Side-chain swaps in a minibinder against finger millet thioredoxin

The target is a thioredoxin from finger millet (Eleusine coracana subsp. coracana), one of a family of small proteins that carry out thiol-disulfide exchange. The binding site spans the tryptophan and first cysteine of the active-site motif, the neighboring loops and short stretches of helix.

Target sequence: MLRISFRASVMAAGIADEKKPAVFYYTAVWCGPCRAIAPVISKLSDMYPSIPVYKVDIDMDGLGSKLGPLKIFSVPTFHFYHKGEKASEVVGADVKKLEAAMENLHK

Starting sequence of the 80-residue minibinder: MDPFEELERILGPETFRLFIRLLRRAGLSEEEMREVARVILRILRAGHGDQAEFYRRLFRRYRNSPEEFREFVQELLKRQ

Structure prediction before any mutation:
Amino acid sequence: MLRISFRASVMAAGIADEKKPAVFYYTAVWCGPCRAIAPVISKLSDMYPSIPVYKVDIDMDGLGSKLGPLKIFSVPTFHFYHKGEKASEVVGADVKKLEAAMENLHK
Amino acid sequence: MDPFEELERILGPETFRLFIRLLRRAGLSEEEMREVARVILRILRAGHGDQAEFYRRLFRRYRNSPEEFREFVQELLKRQ
Repeated sequence: MLRISFRASVMAAGIADEKKPAVFYYTAVWCGPCRAIAPVISKLSDMYPSIPVYKVDIDMDGLGSKLGPLKIFSVPTFHFYHKGEKASEVVGADVKKLEAAMENLHK
Repeated sequence: MDPFEELERILGPETFRLFIRLLRRAGLSEEEMREVARVILRILRAGHGDQAEFYRRLFRRYRNSPEEFREFVQELLKRQ
């Protein structure tokens, strides 16, 4: 299930103690590739309902100062968390890498 | 090619001037500024679409916050 949360950017820094996997999807409304990949993300979220996908708009108030510390240098960017730590990332709208990262995180 | 010339061509002269002003206010030397420009150019060349718009908006967001921009640049350079 795709979850949209304004709190996801704040939660990313505090996720270290979570036992469940999670995906943070950094996007912007003006990002064409982000719009193009949205159906794939929705499909993957439905395919893996135990893995929340948090959609984070980088233009949200307060997030601008966090882009560096969060290591977000382009959009779309996907951060995959396992056992409270960032296990991997996918930069860009790369469907094959997204599918592989979700499958690897699930197992 | 000079990374400043290439970056100005992609982002436009107004955005490029803002980039340079931000880096100077953040305390970077001219050589450090060229290094940052080279890293950003690699991202722009590797990107699929809207990375130029990402950086145009980023520089505008930080236009009055050089300390925060310095932090972003430090993290950007570490990715290398």

Binder helix 4 lies across target Trp30, Cys31 and Pro33 and reaches Asp59, Gly64 and the loop from Phe73 to Val75. Binder helix 5 covers the target stretch from Leu67 to Phe73. All structures here are computed, and every binding outcome is inferred from them rather than measured. Each step makes one swap in the best design so far, and a swap is carried forward only where stated.

The first step is R57Q, and versus the starting design this variant is predicted to be the weaker binder. Gln57, in helix 4, rests against target Trp30 as the arginine does. Elsewhere, binder Arg61 gains a hydrogen bond to the backbone of target Ile58, while binder Gln51 loses its own to target Val75. Removing a positive charge near target Asp59 may contribute to the loss.

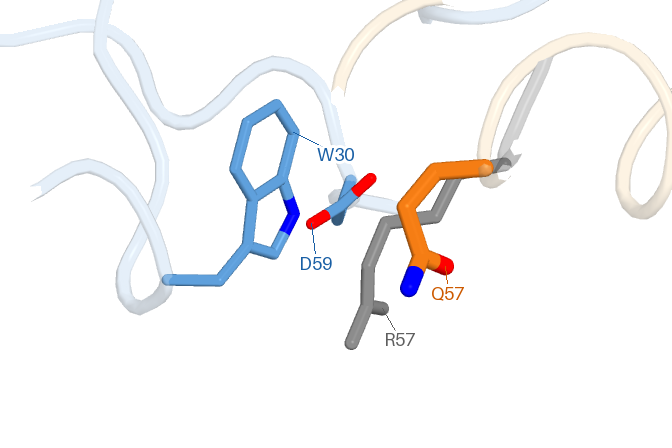
R57Q beside target Trp30 and Asp59, with the old side chain in gray, the new one in orange and target residues in blue. In every panel, a dashed line is a polar contact in that particular model; the description keeps to bonds found in a majority of the models.

The computed outcome for D50A, again against the starting design, is a gain. In helix 4, Asp50 touches target Trp30, Cys31 and Pro33 and hydrogen bonds to the Gly32 backbone. Alanine keeps only the Cys31 and Pro33 contacts, and binder Tyr62 now meets target Ser65. Stripping water from a carboxylate on this largely nonpolar patch may cost more than the hydrogen bond repays. D50A is carried forward.

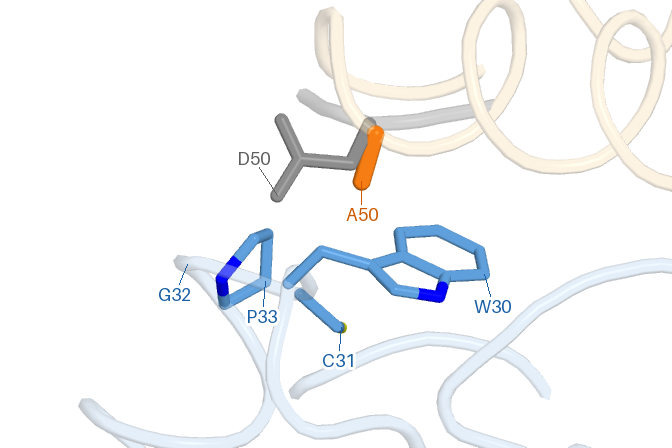
D50A beside target Trp30, Cys31, Gly32 and Pro33.

F72Y is expected to leave complex formation about unchanged. Either ring in helix 5 lies against target Leu67, Gly68 and Phe73, and tyrosine adds a hydrogen bond to the Ile72 backbone. Any benefit may be offset as binder Tyr62 and Glu71 lose touch with target Ser65 and Pro69, respectively.

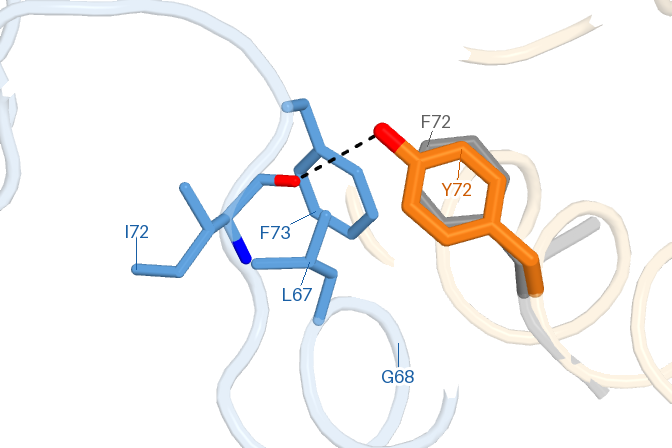
F72Y beside target Leu67, Gly68, Ile72 and Phe73.

E71R registers as probably neutral for predicted affinity. Glu71 in helix 5 leans on target Pro69, whereas arginine finds no lasting partner, and binder Tyr62 shifts from target Ser65 to Gly64. Tolerance of a charge reversal suggests that this side chain contributes little.

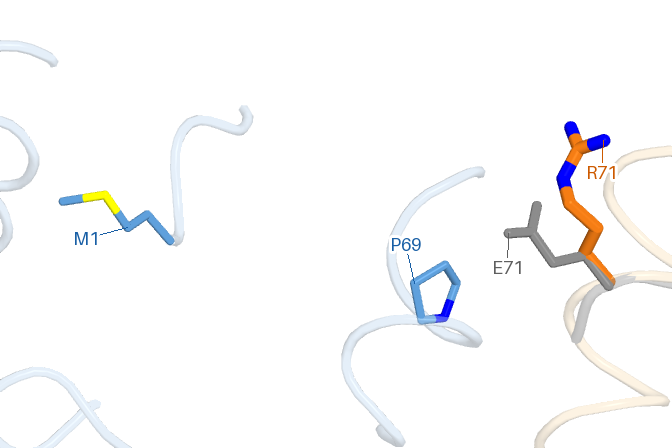
E71R with target Met1 and Pro69.

Q74R, applied to the best design so far, yields an equivalent binder in the prediction. Neither side chain at this helix 5 position makes persistent contact with the target, so the added charge has no evident partner there.

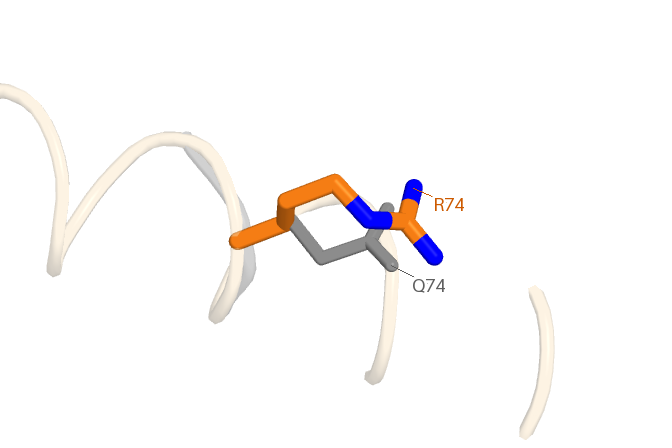
Q74R, with no target residue near enough to be drawn.

Versus the best design so far, the Q51E variant is predicted to bind about equally well. Glutamate in helix 4 stays against target Ser74 but lacks the glutamine's hydrogen bond to the Val75 backbone, and binder Ala50 trades target Pro33 for Trp30. Binder His48 may compensate by meeting target Gly92 and forming a backbone-to-backbone hydrogen bond with Ala93.

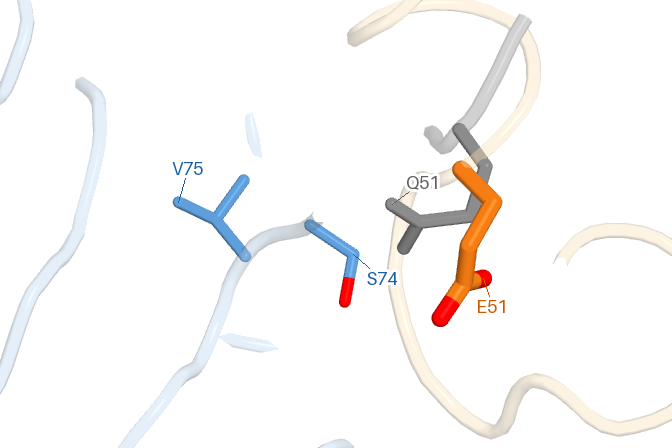
Q51E beside target Ser74 and Val75.

The modelled outcome for L76I is a loss. Both isomers contact target Phe73 from helix 5, while binder Arg61 gains a hydrogen bond to the backbone of target Ile58 and binder Glu68 replaces Tyr62 against target Ser65. These contacts do not clearly explain the result. Isoleucine branches next to the backbone and may suit the helix or the neighboring ring less well.

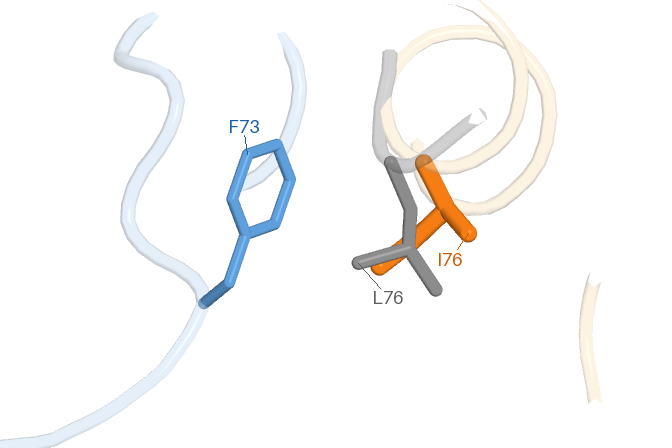
L76I beside target Phe73.

R57D is predicted to strongly disfavor complex formation. Aspartate still touches target Trp30 but brings a negative charge close to target Asp59, and binder Gln51 loses its hold on target Ser74 and Val75. The order of arginine, then glutamine, then aspartate suggests that charge matters here, since all of them reach the tryptophan.

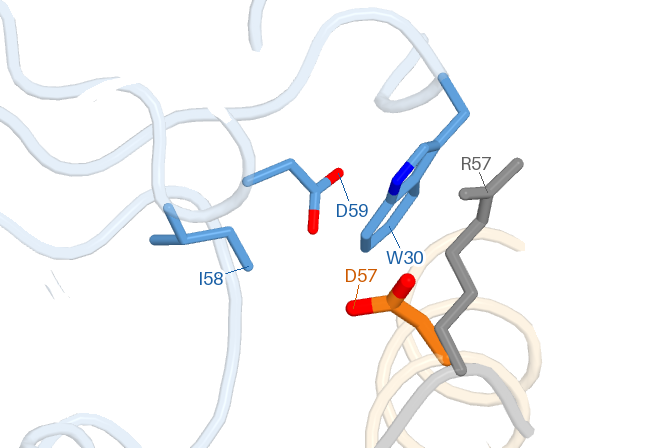
R57D beside target Trp30, Ile58 and Asp59.

R79S registers as a gain in predicted affinity. Near the end of helix 5, serine contacts target Phe73 as arginine does, and binder Tyr62 settles against target Gly64. The contacts offer little explanation, though a small neutral residue may be easier to seat beside the ring than a long, flexible, charged one. R79S is carried forward with D50A.

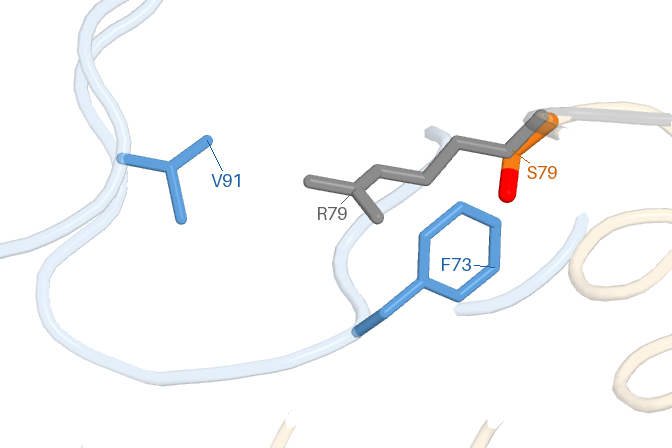
R79S with target Phe73 and Val91.

I43V, applied to this new best design, is expected to yield a looser binder. Both residues only graze target Phe73 and Ser74 from helix 3, so the contacts leave the loss unexplained. The missing methyl group may help support the binder's own fold behind the interface.

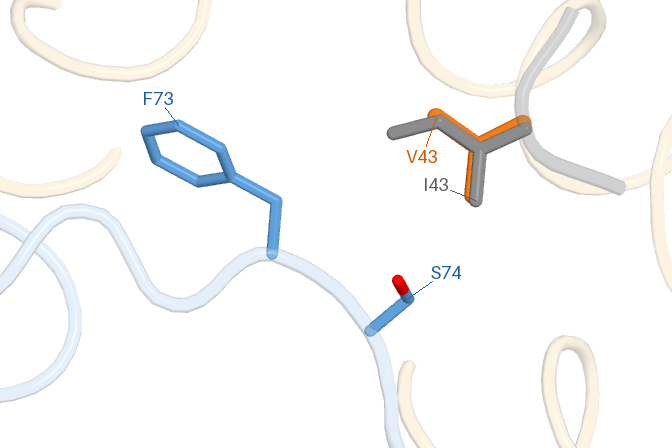
I43V near target Phe73 and Ser74.

Versus the best design so far, the A50V variant is predicted to be the stronger binder. Valine keeps the alanine's contacts with target Cys31 and Pro33 and adds Trp30, although binder His48 parts from Pro33. The larger side chain probably fills this nonpolar patch better, without the charge that aspartate brings. Val50 replaces Ala50 and is carried forward with Ser79.

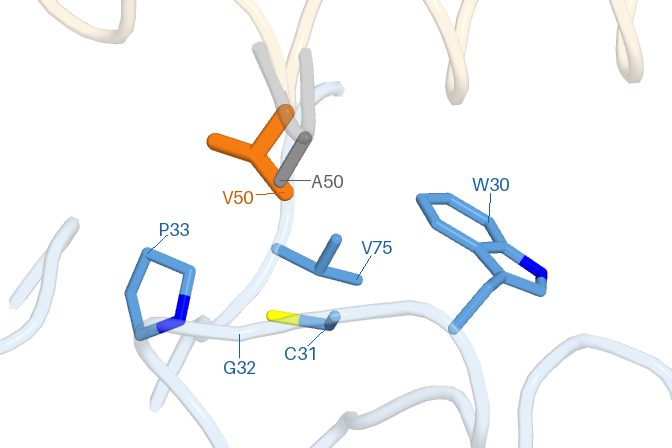
A50V beside target Trp30, Cys31, Gly32, Pro33 and Val75.

The computed outcome for V73A is a wash. Neither valine nor alanine at this helix 5 position engages the target consistently. A salt bridge appears between binder Arg57 and target Asp59, which fits the charge preference inferred earlier but brings no net benefit here.

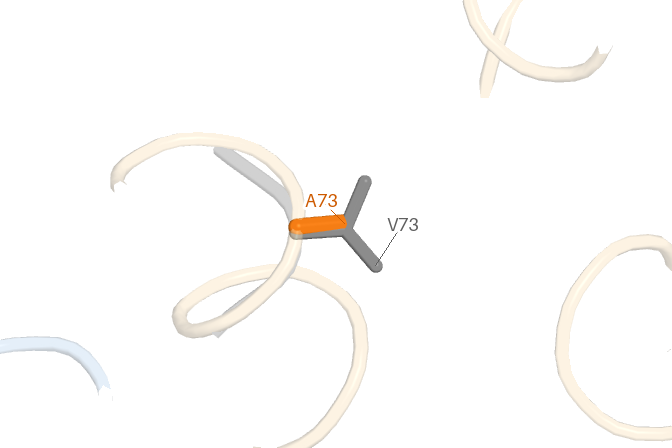
V73A, with no target residue within drawing range.

E71R, now tried alongside Val50 and Ser79, is again expected to leave complex formation unaffected. Arginine gives up the glutamate's contact with target Pro69, and this time binder Glu75 takes it up, perhaps covering for the loss.

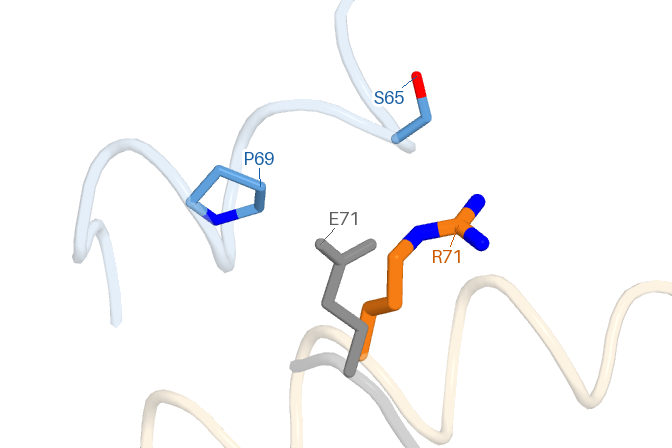
E71R with target Ser65 and Pro69.

L76S registers as a loss in predicted affinity. Serine still touches target Phe73, so the contact pattern alone gives no reason. A small polar group probably covers less of the aromatic ring than leucine does.

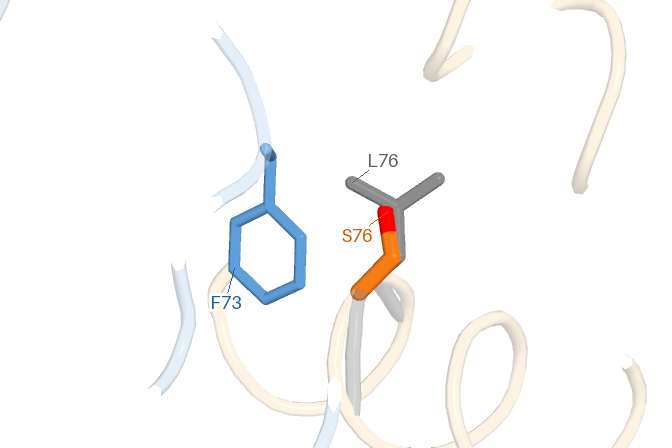
L76S beside target Phe73.

E71L yields a binder modelled as equivalent to the best design so far. Leucine, like arginine, fails to keep the glutamate's contact with target Pro69. Acidic, basic and nonpolar residues all fare alike here, suggesting that this contact is dispensable.

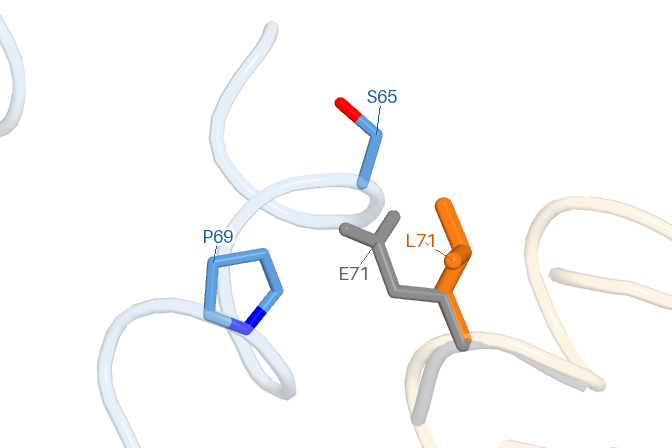
E71L with target Ser65 and Pro69.

Versus the best design so far, the L76F variant is predicted to be a much weaker binder. The new ring still meets target Phe73, but binder Tyr62, Glu71 and Glu75 lose their packing against target Gly64, Pro69 and Phe73, respectively. Its bulk may wedge the surfaces apart. With isoleucine and serine also doing worse, the position appears to need leucine's particular size and shape.

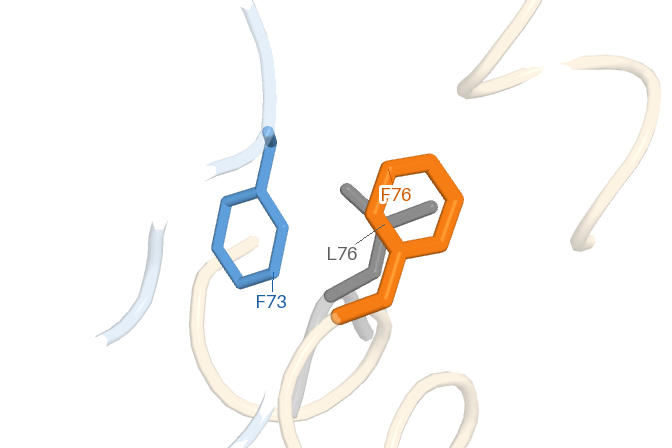
L76F beside target Phe73.

The computed outcome for V50D, which restores the starting residue, is a large loss. Where valine sits against target Trp30, Cys31 and Pro33, aspartate merely brushes Pro33, and its original hydrogen bond to Gly32 does not return. This supports the inference that the patch prefers a nonpolar partner.

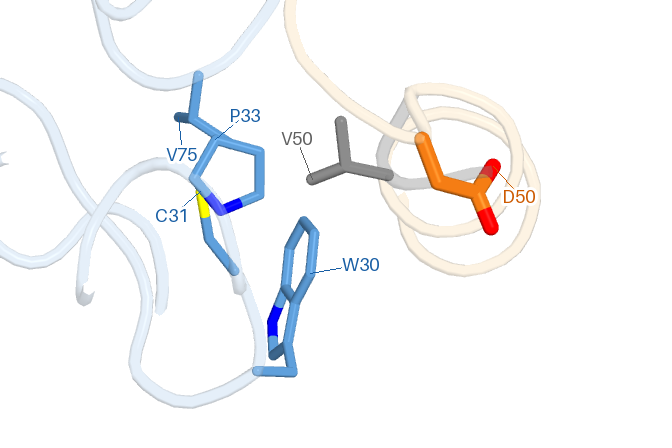
V50D with target Trp30, Cys31, Pro33 and Val75.

F54V is expected to disfavor complex formation heavily. From helix 4, Phe54 spans target Trp30, Ile58, Phe73, Ser74 and Val75, whereas valine reaches only Trp30 and Ser74. Binder Val50 also leaves target Cys31 and Pro33, and binder Gln51 leaves Ser74. New contacts from binder His48 to target Ala93 and Asp94 do not make up the difference, suggesting that the ring anchors its neighbors too.

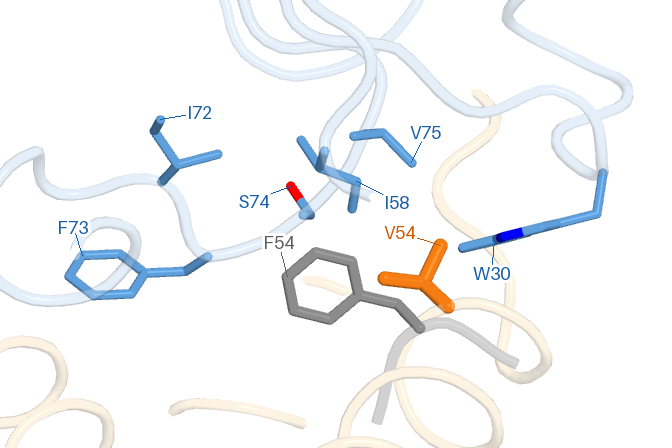
F54V beside target Trp30, Ile58, Ile72, Phe73, Ser74 and Val75.

The best design overall is the one produced by the A50V step, which differs from the start by D50V and R79S. It is predicted to bind far better than the starting design, and its interface is modelled with confidence.

Final sequence: MDPFEELERILGPETFRLFIRLLRRAGLSEEEMREVARVILRILRAGHGVQAEFYRRLFRRYRNSPEEFREFVQELLKSQ

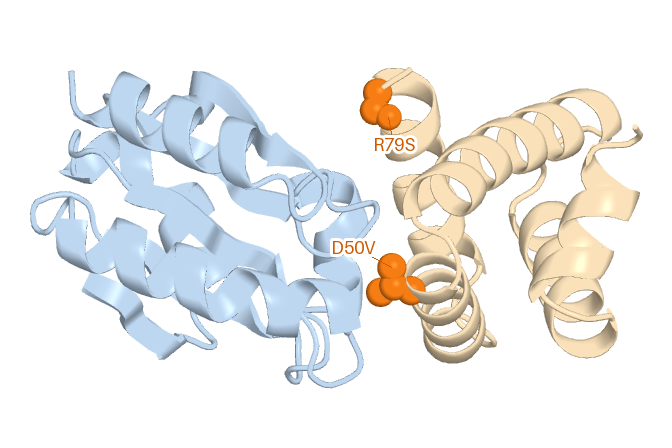
The whole final complex, with the target in pale blue, the binder in pale orange and the changed side chains, Val50 and Ser79, as orange spheres.

For this target, the predictions favor a binder that covers the nonpolar surface around target Trp30 and Phe73 with closely fitting side chains. On helix 4, that means the ring of Phe54 bridging the two, and a compact nonpolar residue at position 50, where valine is the best of those tried. Arginine is preferred at binder position 57, near target Asp59. The best design also retains polar links from binder Gln51, Tyr55 and Tyr62 to the target backbone, and salt bridges from binder Arg61 and Glu75 to target Asp59 and Lys71, though of these only Gln51 is tested, and it tolerates glutamate.

Around target Phe73, the predictions favor leucine at binder position 76, serine over arginine at 79 and isoleucine over valine at 43, while phenylalanine and tyrosine serve equally at 72. Binder positions 71, 73 and 74 are indifferent to the swaps tried. The changes predicted to cost most, and so the ones to avoid, are aspartate at 50 or 57, a small side chain in place of the ring at 54, and a bulky ring at 76.